# Designing a minibinder against a HicB-like antitoxin domain

How can a binder cover a hydrophobic patch bordered by charged side chains and exposed backbone? Burying nonpolar surface is favorable, but polar groups that lose their water need new partners. This is the problem posed by a largely acidic site on the target, a HicB-like antitoxin domain-containing protein from unclassified Candidatus Dependentiae.

Target sequence: MESKKKYKSLNYYLSLPWTYTVEQVSDKDKNKIYVVRVNELPGICTDATSLDEAIKLIKEPMKAAFEFYMENGEDIPQPVKEEDFKGNIAYRTTSRRHYLISKEAKEKEQSLSQVIDNLIDSALVHKHRSS

Starting design, a helical minibinder of 92 residues: MKLTDTDLVDIRIKARRAMRKVYKEAKKEGLSFDEFKAKLEKLLKELVKFSLEEFKKEHDDGVDDPEIEKQFYRALNSAKFQYLYRYRKALQ

A model of the two together, with the target as the first chain:
Amino acid sequence: MESKKKYKSLNYYLSLPWTYTVEQVSDKDKNKIYVVRVNELPGICTDATSLDEAIKLIKEPMKAAFEFYMENGEDIPQPVKEEDFKGNIAYRTTSRRHYLISKEAKEKEQSLSQVIDNLIDSALVHKHRSS
Amino acid sequence: MKLTDTDLVDIRIKARRAMRKVYKEAKKEGLSFDEFKAKLEKLLKELVKFSLEEFKKEHDDGVDDPEIEKQFYRALNSAKFQYLYRYRKALQ
Repeated sequence: MESKKKYKSLNYYLSLPWTYTVEQVSDKDKNKIYVVRVNELPGICTDATSLDEAIKLIKEPMKAAFEFYMENGEDIPQPVKEEDFKGNIAYRTTSRRHYLISKEAKEKEQSLSQVIDNLIDSALVHKHRSS
Repeated sequence: MKLTDTDLVDIRIKARRAMRKVYKEAKKEGLSFDEFKAKLEKLLKELVKFSLEEFKKEHDDGVDDPEIEKQFYRALNSAKFQYLYRYRKALQ
């Protein structure tokens, strides 16, 4: 049986530049609780009554999640930086869409890429991290 | 309706408490990792079901929103991972 996935060590994945969201919330008894969530790992969070404890505890479910991905042969989500994306996009679309953006480009004396950039900016750039 | 971490904190605390009990019993009985994992997965499903039933009682509008179930599952799944790690480490 051939495996197509190669995994690095557990320590490698722990060392990646994960980002965290920390919130202070109240439980039913109105005690202050710190919640730590790993932004790049869906469903990985923990809570504790102190921030130091919550930060220490988050490593445990992270390690278990990495082990789970490895055992199931799944890709491990990795933190990404905007600079890792070079801007090259392969895009295939309908003749109608191609005609419409080409017509727009001609009317505005812009390249096809400029028209697409404008549409993307209009739709997405005002829209930061929306849920 | 969307759940916040505040809405879910008490449920997560209860889940960790329940999972800790299963952990202690499994260590005493000498269960394998796979046997313990199966017990935690069963417990997780029961806790999600219970949480949904309690949620529906408080929100008597008849909405059956699958996103609420997904939010409960995500919130409780991290506690399961935590105890899986602890059990694997305890078997070393």

All structures and outcomes here are computed predictions, plausible but untested by experiment. Each round mutates the parent sequence, meaning the best design so far. Residues belong to the binder unless identified as the target's.

## Round 1

Q: What do F81E, R86Y, R74L and R88A do together?

A: They are predicted to weaken binding. In the parent sequence, Phe81 on helix 3 sits among target Ile44, Pro61, Ala64, Ala65 and Phe68. Arg86 pairs with target Glu60, and Arg88 with target Glu67 and Glu71. The variant cannot be placed reliably, but a charge in that hydrophobic pocket and the removal of salt bridges are both plausible costs.

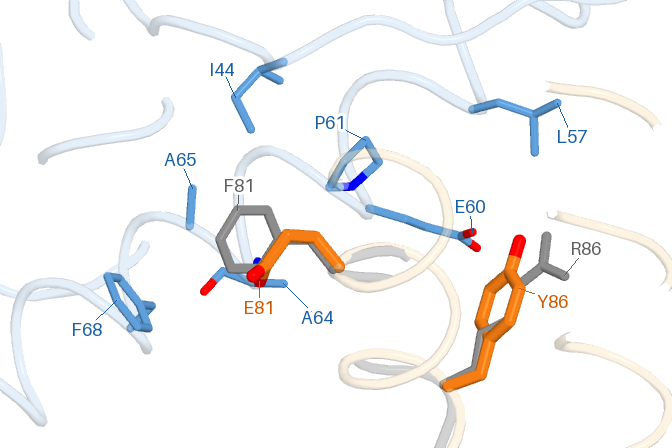
F81E and R86Y overlaid on the parent pose near target Ile44, Glu60 and Phe68, with old side chains gray, new ones orange and target residues blue. Dashes in these pictures mark polar contacts in a single prediction; the text counts only contacts that most of the models share.

## Round 2

Q: How do R12T and Y85F fare?

A: Predicted binding is essentially unchanged, so the parent sequence stays. Thr12 on helix 1 still touches target Cys45 but lacks arginine's salt bridge to target Asp47. Phe85 keeps tyrosine's contact with target Glu60 and loses target Lys63. The binder shifts, and new hydrogen bonds from Arg16 and Gln82 to target Thr46 may compensate.

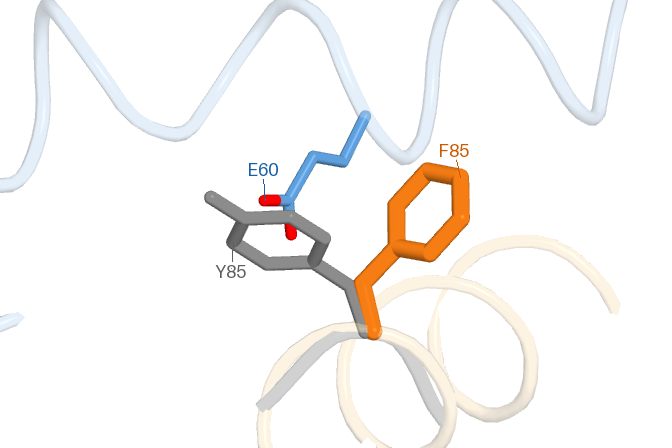
Y85F beside target Glu60, with the old binder overlaid on the new pose.

## Round 3

Q: What follows from R12M, S78Y, R86Y and R88H?

A: This set is expected to reduce affinity. No dependable pose emerges. Each replaced arginine pairs with acidic target residues in the parent, while Ser78 hydrogen-bonds to the backbone of target Cys45, where tyrosine may be too bulky.

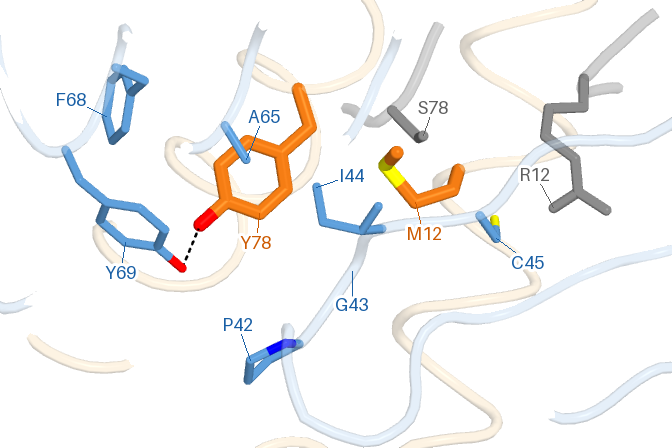
S78Y and R12M, with target Gly43, Ile44, Cys45 and Phe68.

## Round 4

Q: How does the design respond to I13N, S78Q, Y85N and R86I?

A: Predicted binding is reduced. The binder's placement is uncertain, but a longer side chain at position 78, loss of the Tyr85 ring and loss of the Arg86 salt bridge could each contribute.

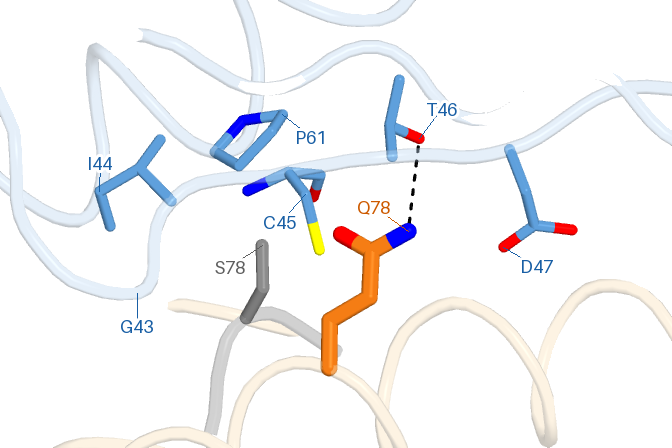
S78Q near target Gly43, Cys45 and Thr46.

## Round 5

Q: What is the effect of R12E, R16S, F81N and R86L?

A: They are predicted to destabilize the complex. Arg12 and Arg16 normally pair with target Asp47, which Glu12 would probably repel, and Asn81 offers the pocket little nonpolar surface. Without a reliable structure, both explanations are tentative.

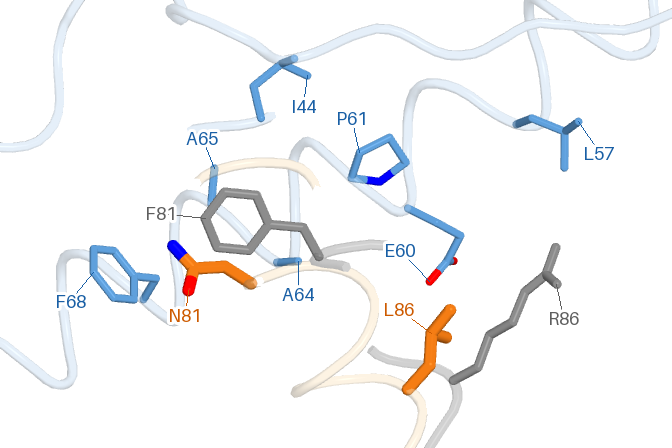
F81N and R86L near target Ile44, Glu60, Pro61 and Phe68.

## Round 6

Q: What happens with D5P, E41F and S78G?

A: They are predicted to strengthen binding greatly, and all enter the parent sequence. Pro5 rests against target Val25, giving up aspartate's salt bridge to target Arg37 but removing a negative charge beside target Glu23. On helix 2, Phe41 reaches target Phe68, whereas glutamate has no lasting contact.

Gly78 trades serine's hydrogen bond to target Cys45 for a backbone-to-backbone bond with target Gly43, which Asn77 now touches too. Removing the side chain may let helix 3 approach this target loop more closely, although no single mutation can take the credit.

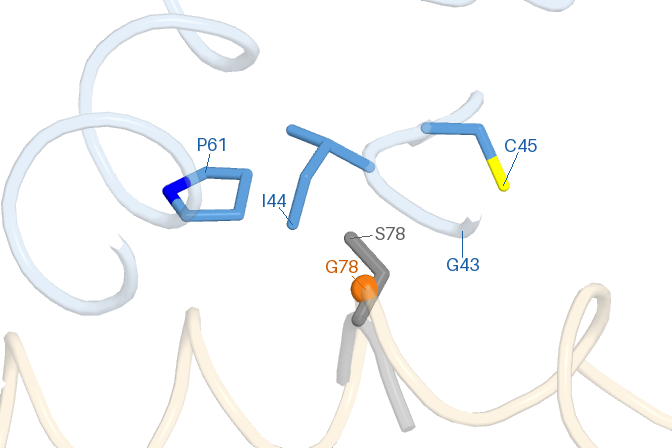
S78G with target Gly43, Ile44, Cys45 and Pro61.

## Round 7

Q: How do L8A, R74L, N77T and R88Q compare with the new parent sequence?

A: The variant is superior by the score and is carried forward. Leu74 covers target Pro42 as well as Gly43, plausibly suiting the nonpolar proline ring better than arginine does. Thr77 maintains contact with target Gly43, and Ala8, like the leucine before it, has no steady partner. Gln88 gives up the salt bridges to target Glu67 and Glu71, so these appear dispensable here. Elsewhere, Asp7 gains a salt bridge to target Lys28, while Arg12 comes near the like-charged target Arg37.

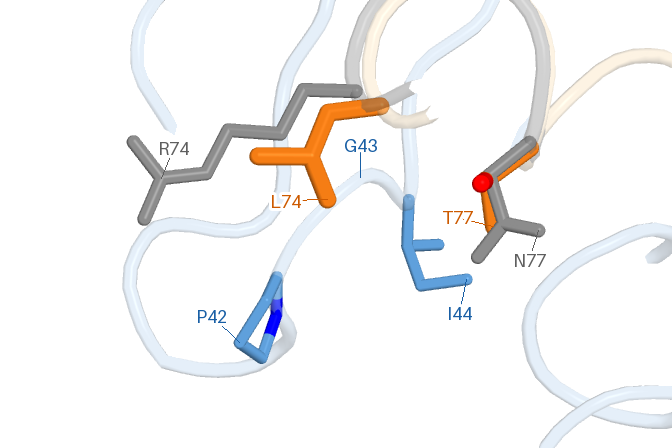
R74L and N77T beside target Pro42, Gly43 and Ile44.

## Round 8

Q: What do I13K and L84I change?

A: They are expected to enhance affinity, and both are kept. Ile13 only grazes target Asp27, whereas Lys13 forms a salt bridge with it. Ile84 settles against target Ala64, which leucine hardly reaches. Gln82 also gains packing against target Glu60 and Pro61, and Arg12 no longer sits close to target Arg37. Better charge matching and a closer fit may both help.

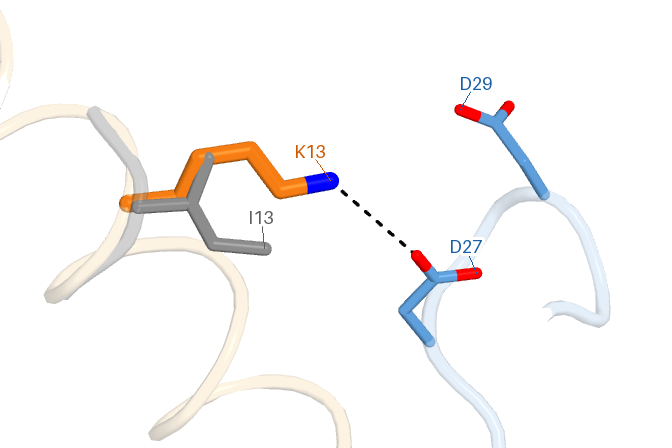
I13K with target Asp27 and Asp29.

## Round 9

Q: What comes of D10L, K37A, T77S and G78A?

A: Predicted binding is sharply reduced, with no trustworthy pose. The mutations remove salt bridges from Asp10 to target Lys28 and from Lys37 to target Glu71. Even alanine's methyl group at position 78 might also obstruct the close approach to target Gly43.

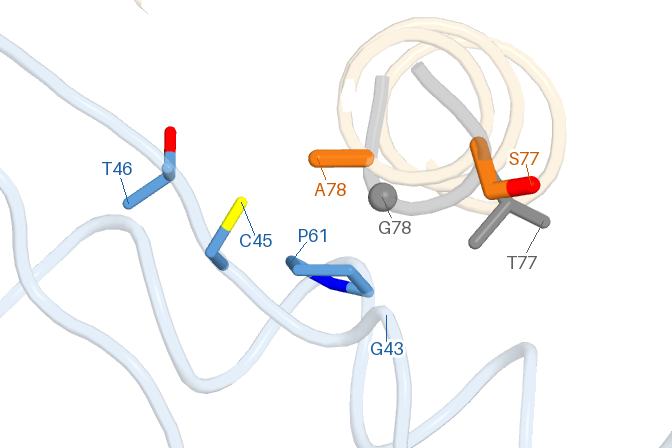
G78A and T77S overlaid on the parent pose near target Gly43, Cys45 and Pro61.

## Round 10

Q: How do L74F, F81Y and Q82E affect the complex?

A: They are predicted to destabilize it severely. Phe74 and Tyr81 touch the same target residues as their predecessors, so the contacts explain little there, though burying tyrosine's hydroxyl could be costly. Glu82 hydrogen-bonds to target Thr46 instead of target Glu60, perhaps because the carboxylates repel.

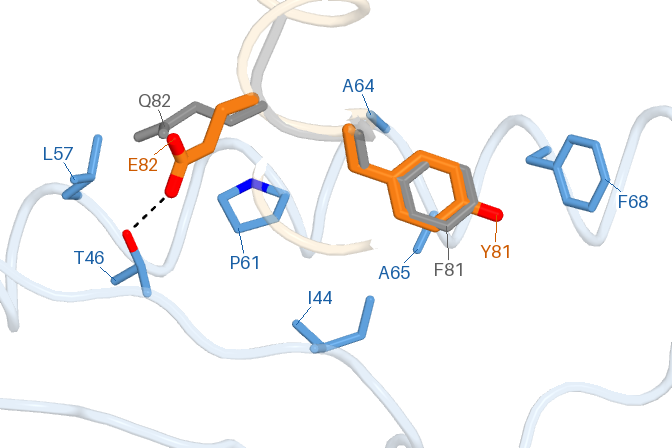
F81Y and Q82E among target Ile44, Thr46, Pro61 and Phe68.

## Round 11

Q: What about R12Y, K13R, L74Q and Q88Y?

A: A large drop in affinity is expected, and the binding mode is unresolved. Tyr12 cannot form a salt bridge with target Asp47, Gln74 is a more polar partner for target Pro42, and Tyr88 replaces a glutamine that now hydrogen-bonds to target Glu67. Arg13 preserves the charge, but its own effect is unknown.

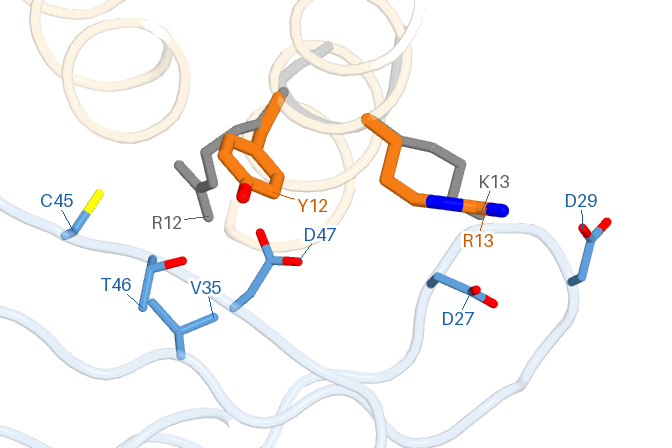
R12Y and K13R overlaid on the parent pose near target Asp27, Cys45 and Asp47.

## Round 12

Q: Where do T6V, D10W, R16Y and I84L leave the design?

A: It is far inferior by the score and cannot be positioned with confidence. Thr6 hydrogen-bonds to the backbone of target Ser26, and valine lacks its hydroxyl. The aromatic replacements remove salt bridges to target Lys28 and Asp47, probably loosening helix 1, while Leu84 reverses an earlier mutation.

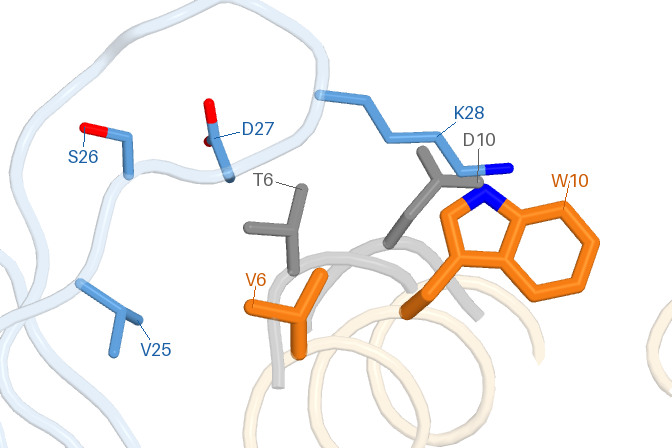
T6V and D10W beside target Val25, Ser26, Asp27 and Lys28.

## Round 13

Q: What results from D7E, R12K, F81A and R86H?

A: They are predicted to weaken binding greatly, leaving no reliable pose. The first two preserve charge, so suspicion falls more on Ala81, too small to fill the pocket, and His86, a mostly neutral partner for target Glu60.

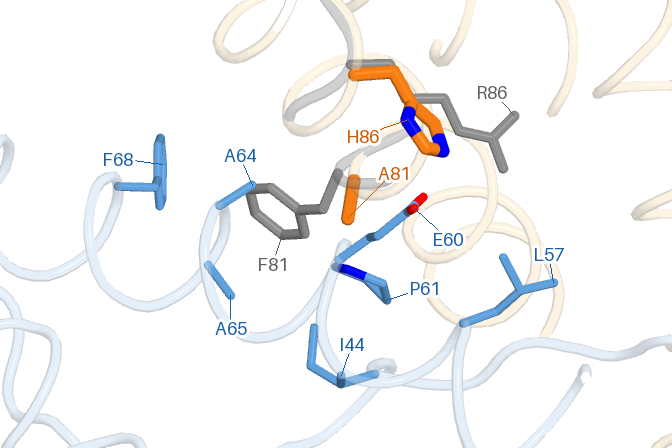
F81A and R86H overlaid on the parent pose near target Ile44, Glu60 and Phe68.

## Round 14

Q: How do T4S, K14E and Y87F perform?

A: Predicted binding is about the same, and the parent sequence is retained. None of these positions holds a steady contact before or after. Asp7 and Asp10 lose their salt bridges to target Lys28, although Asp10 gains a hydrogen bond to its backbone, suggesting that these bridges are not essential.

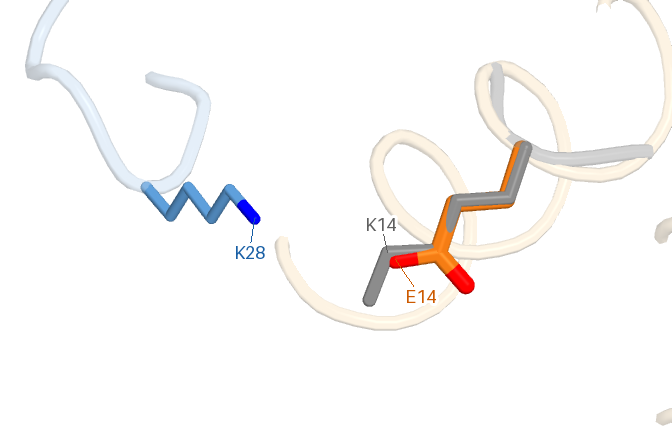
K14E with target Lys28.

## Round 15

Q: What do D34H, Y85N and Q88R bring?

A: They are expected to reduce affinity substantially, and the pose becomes uncertain. Removing Asp34 from beside target Glu71 and restoring Arg88 both look electrostatically reasonable. That leaves the loss of Tyr85, which lies against target Glu60 and Lys63, as the likeliest cause.

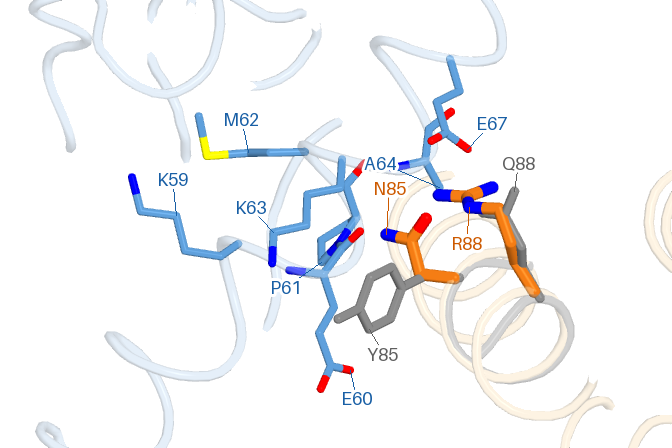
Y85N and Q88R overlaid on the parent pose near target Glu60, Lys63 and Glu67.

## Round 16

Q: What is the outcome of T6Y, D34Y, G78F and F81Y?

A: Predicted binding is greatly reduced, with no convincing placement. Phe78 probably crowds the backbone contact with target Gly43. Tyr6 may also disrupt the bond to target Ser26, and Tyr81 again brings a hydroxyl to the pocket.

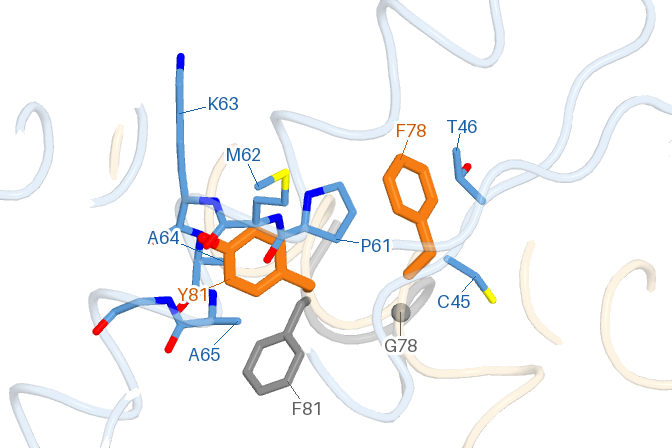
F81Y and G78F overlaid on the parent pose near target Cys45, Pro61, Ala64 and Ala65.

## What this target wants from a binder

The best design comes from round 8 and is far superior to the start by the score. It carries D5P, L8A, I13K, E41F, R74L, N77T, S78G, L84I and R88Q.

Final sequence: MKLTPTDAVDIRKKARRAMRKVYKEAKKEGLSFDEFKAKLFKLLKELVKFSLEEFKKEHDDGVDDPEIEKQFYLALTGAKFQYIYRYQKALQ

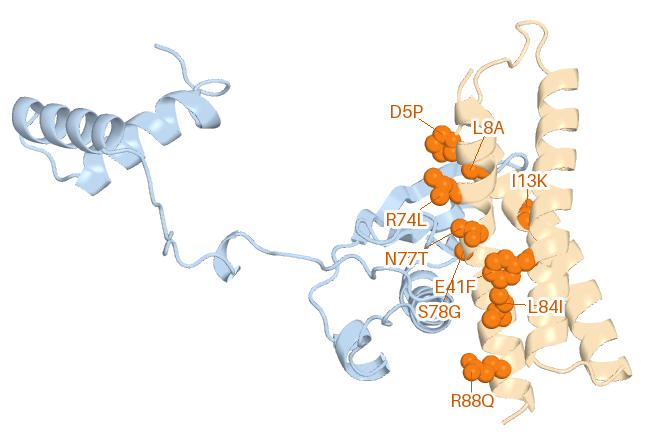
The final complex, with the target pale blue, the binder pale orange and side chains that differ from the start as orange spheres.

Because mutations come in groups, individual preferences are inferred. The predictions favor a nonpolar center: Phe81 in the target pocket, supported by Phe41, Leu74 and Ile84, with an aromatic ring at position 85. They also favor glycine at 78, where binder and target backbones meet.

Around this center, they favor positive side chains facing target acids: Lys13 for target Asp27, Arg16 and the more replaceable Arg12 for target Asp47, Lys37 for target Glu71, and Arg86 for target Glu60. Neutral Thr6 and Gln82 supply hydrogen bonds, while Pro5 and Val9 cover target Val25.

The predictions argue against polar or small replacements for Phe81, including even tyrosine, and against bulk at 78, an acid at 82, a short polar residue at 85, or stripping several charge pairs from across the interface at once.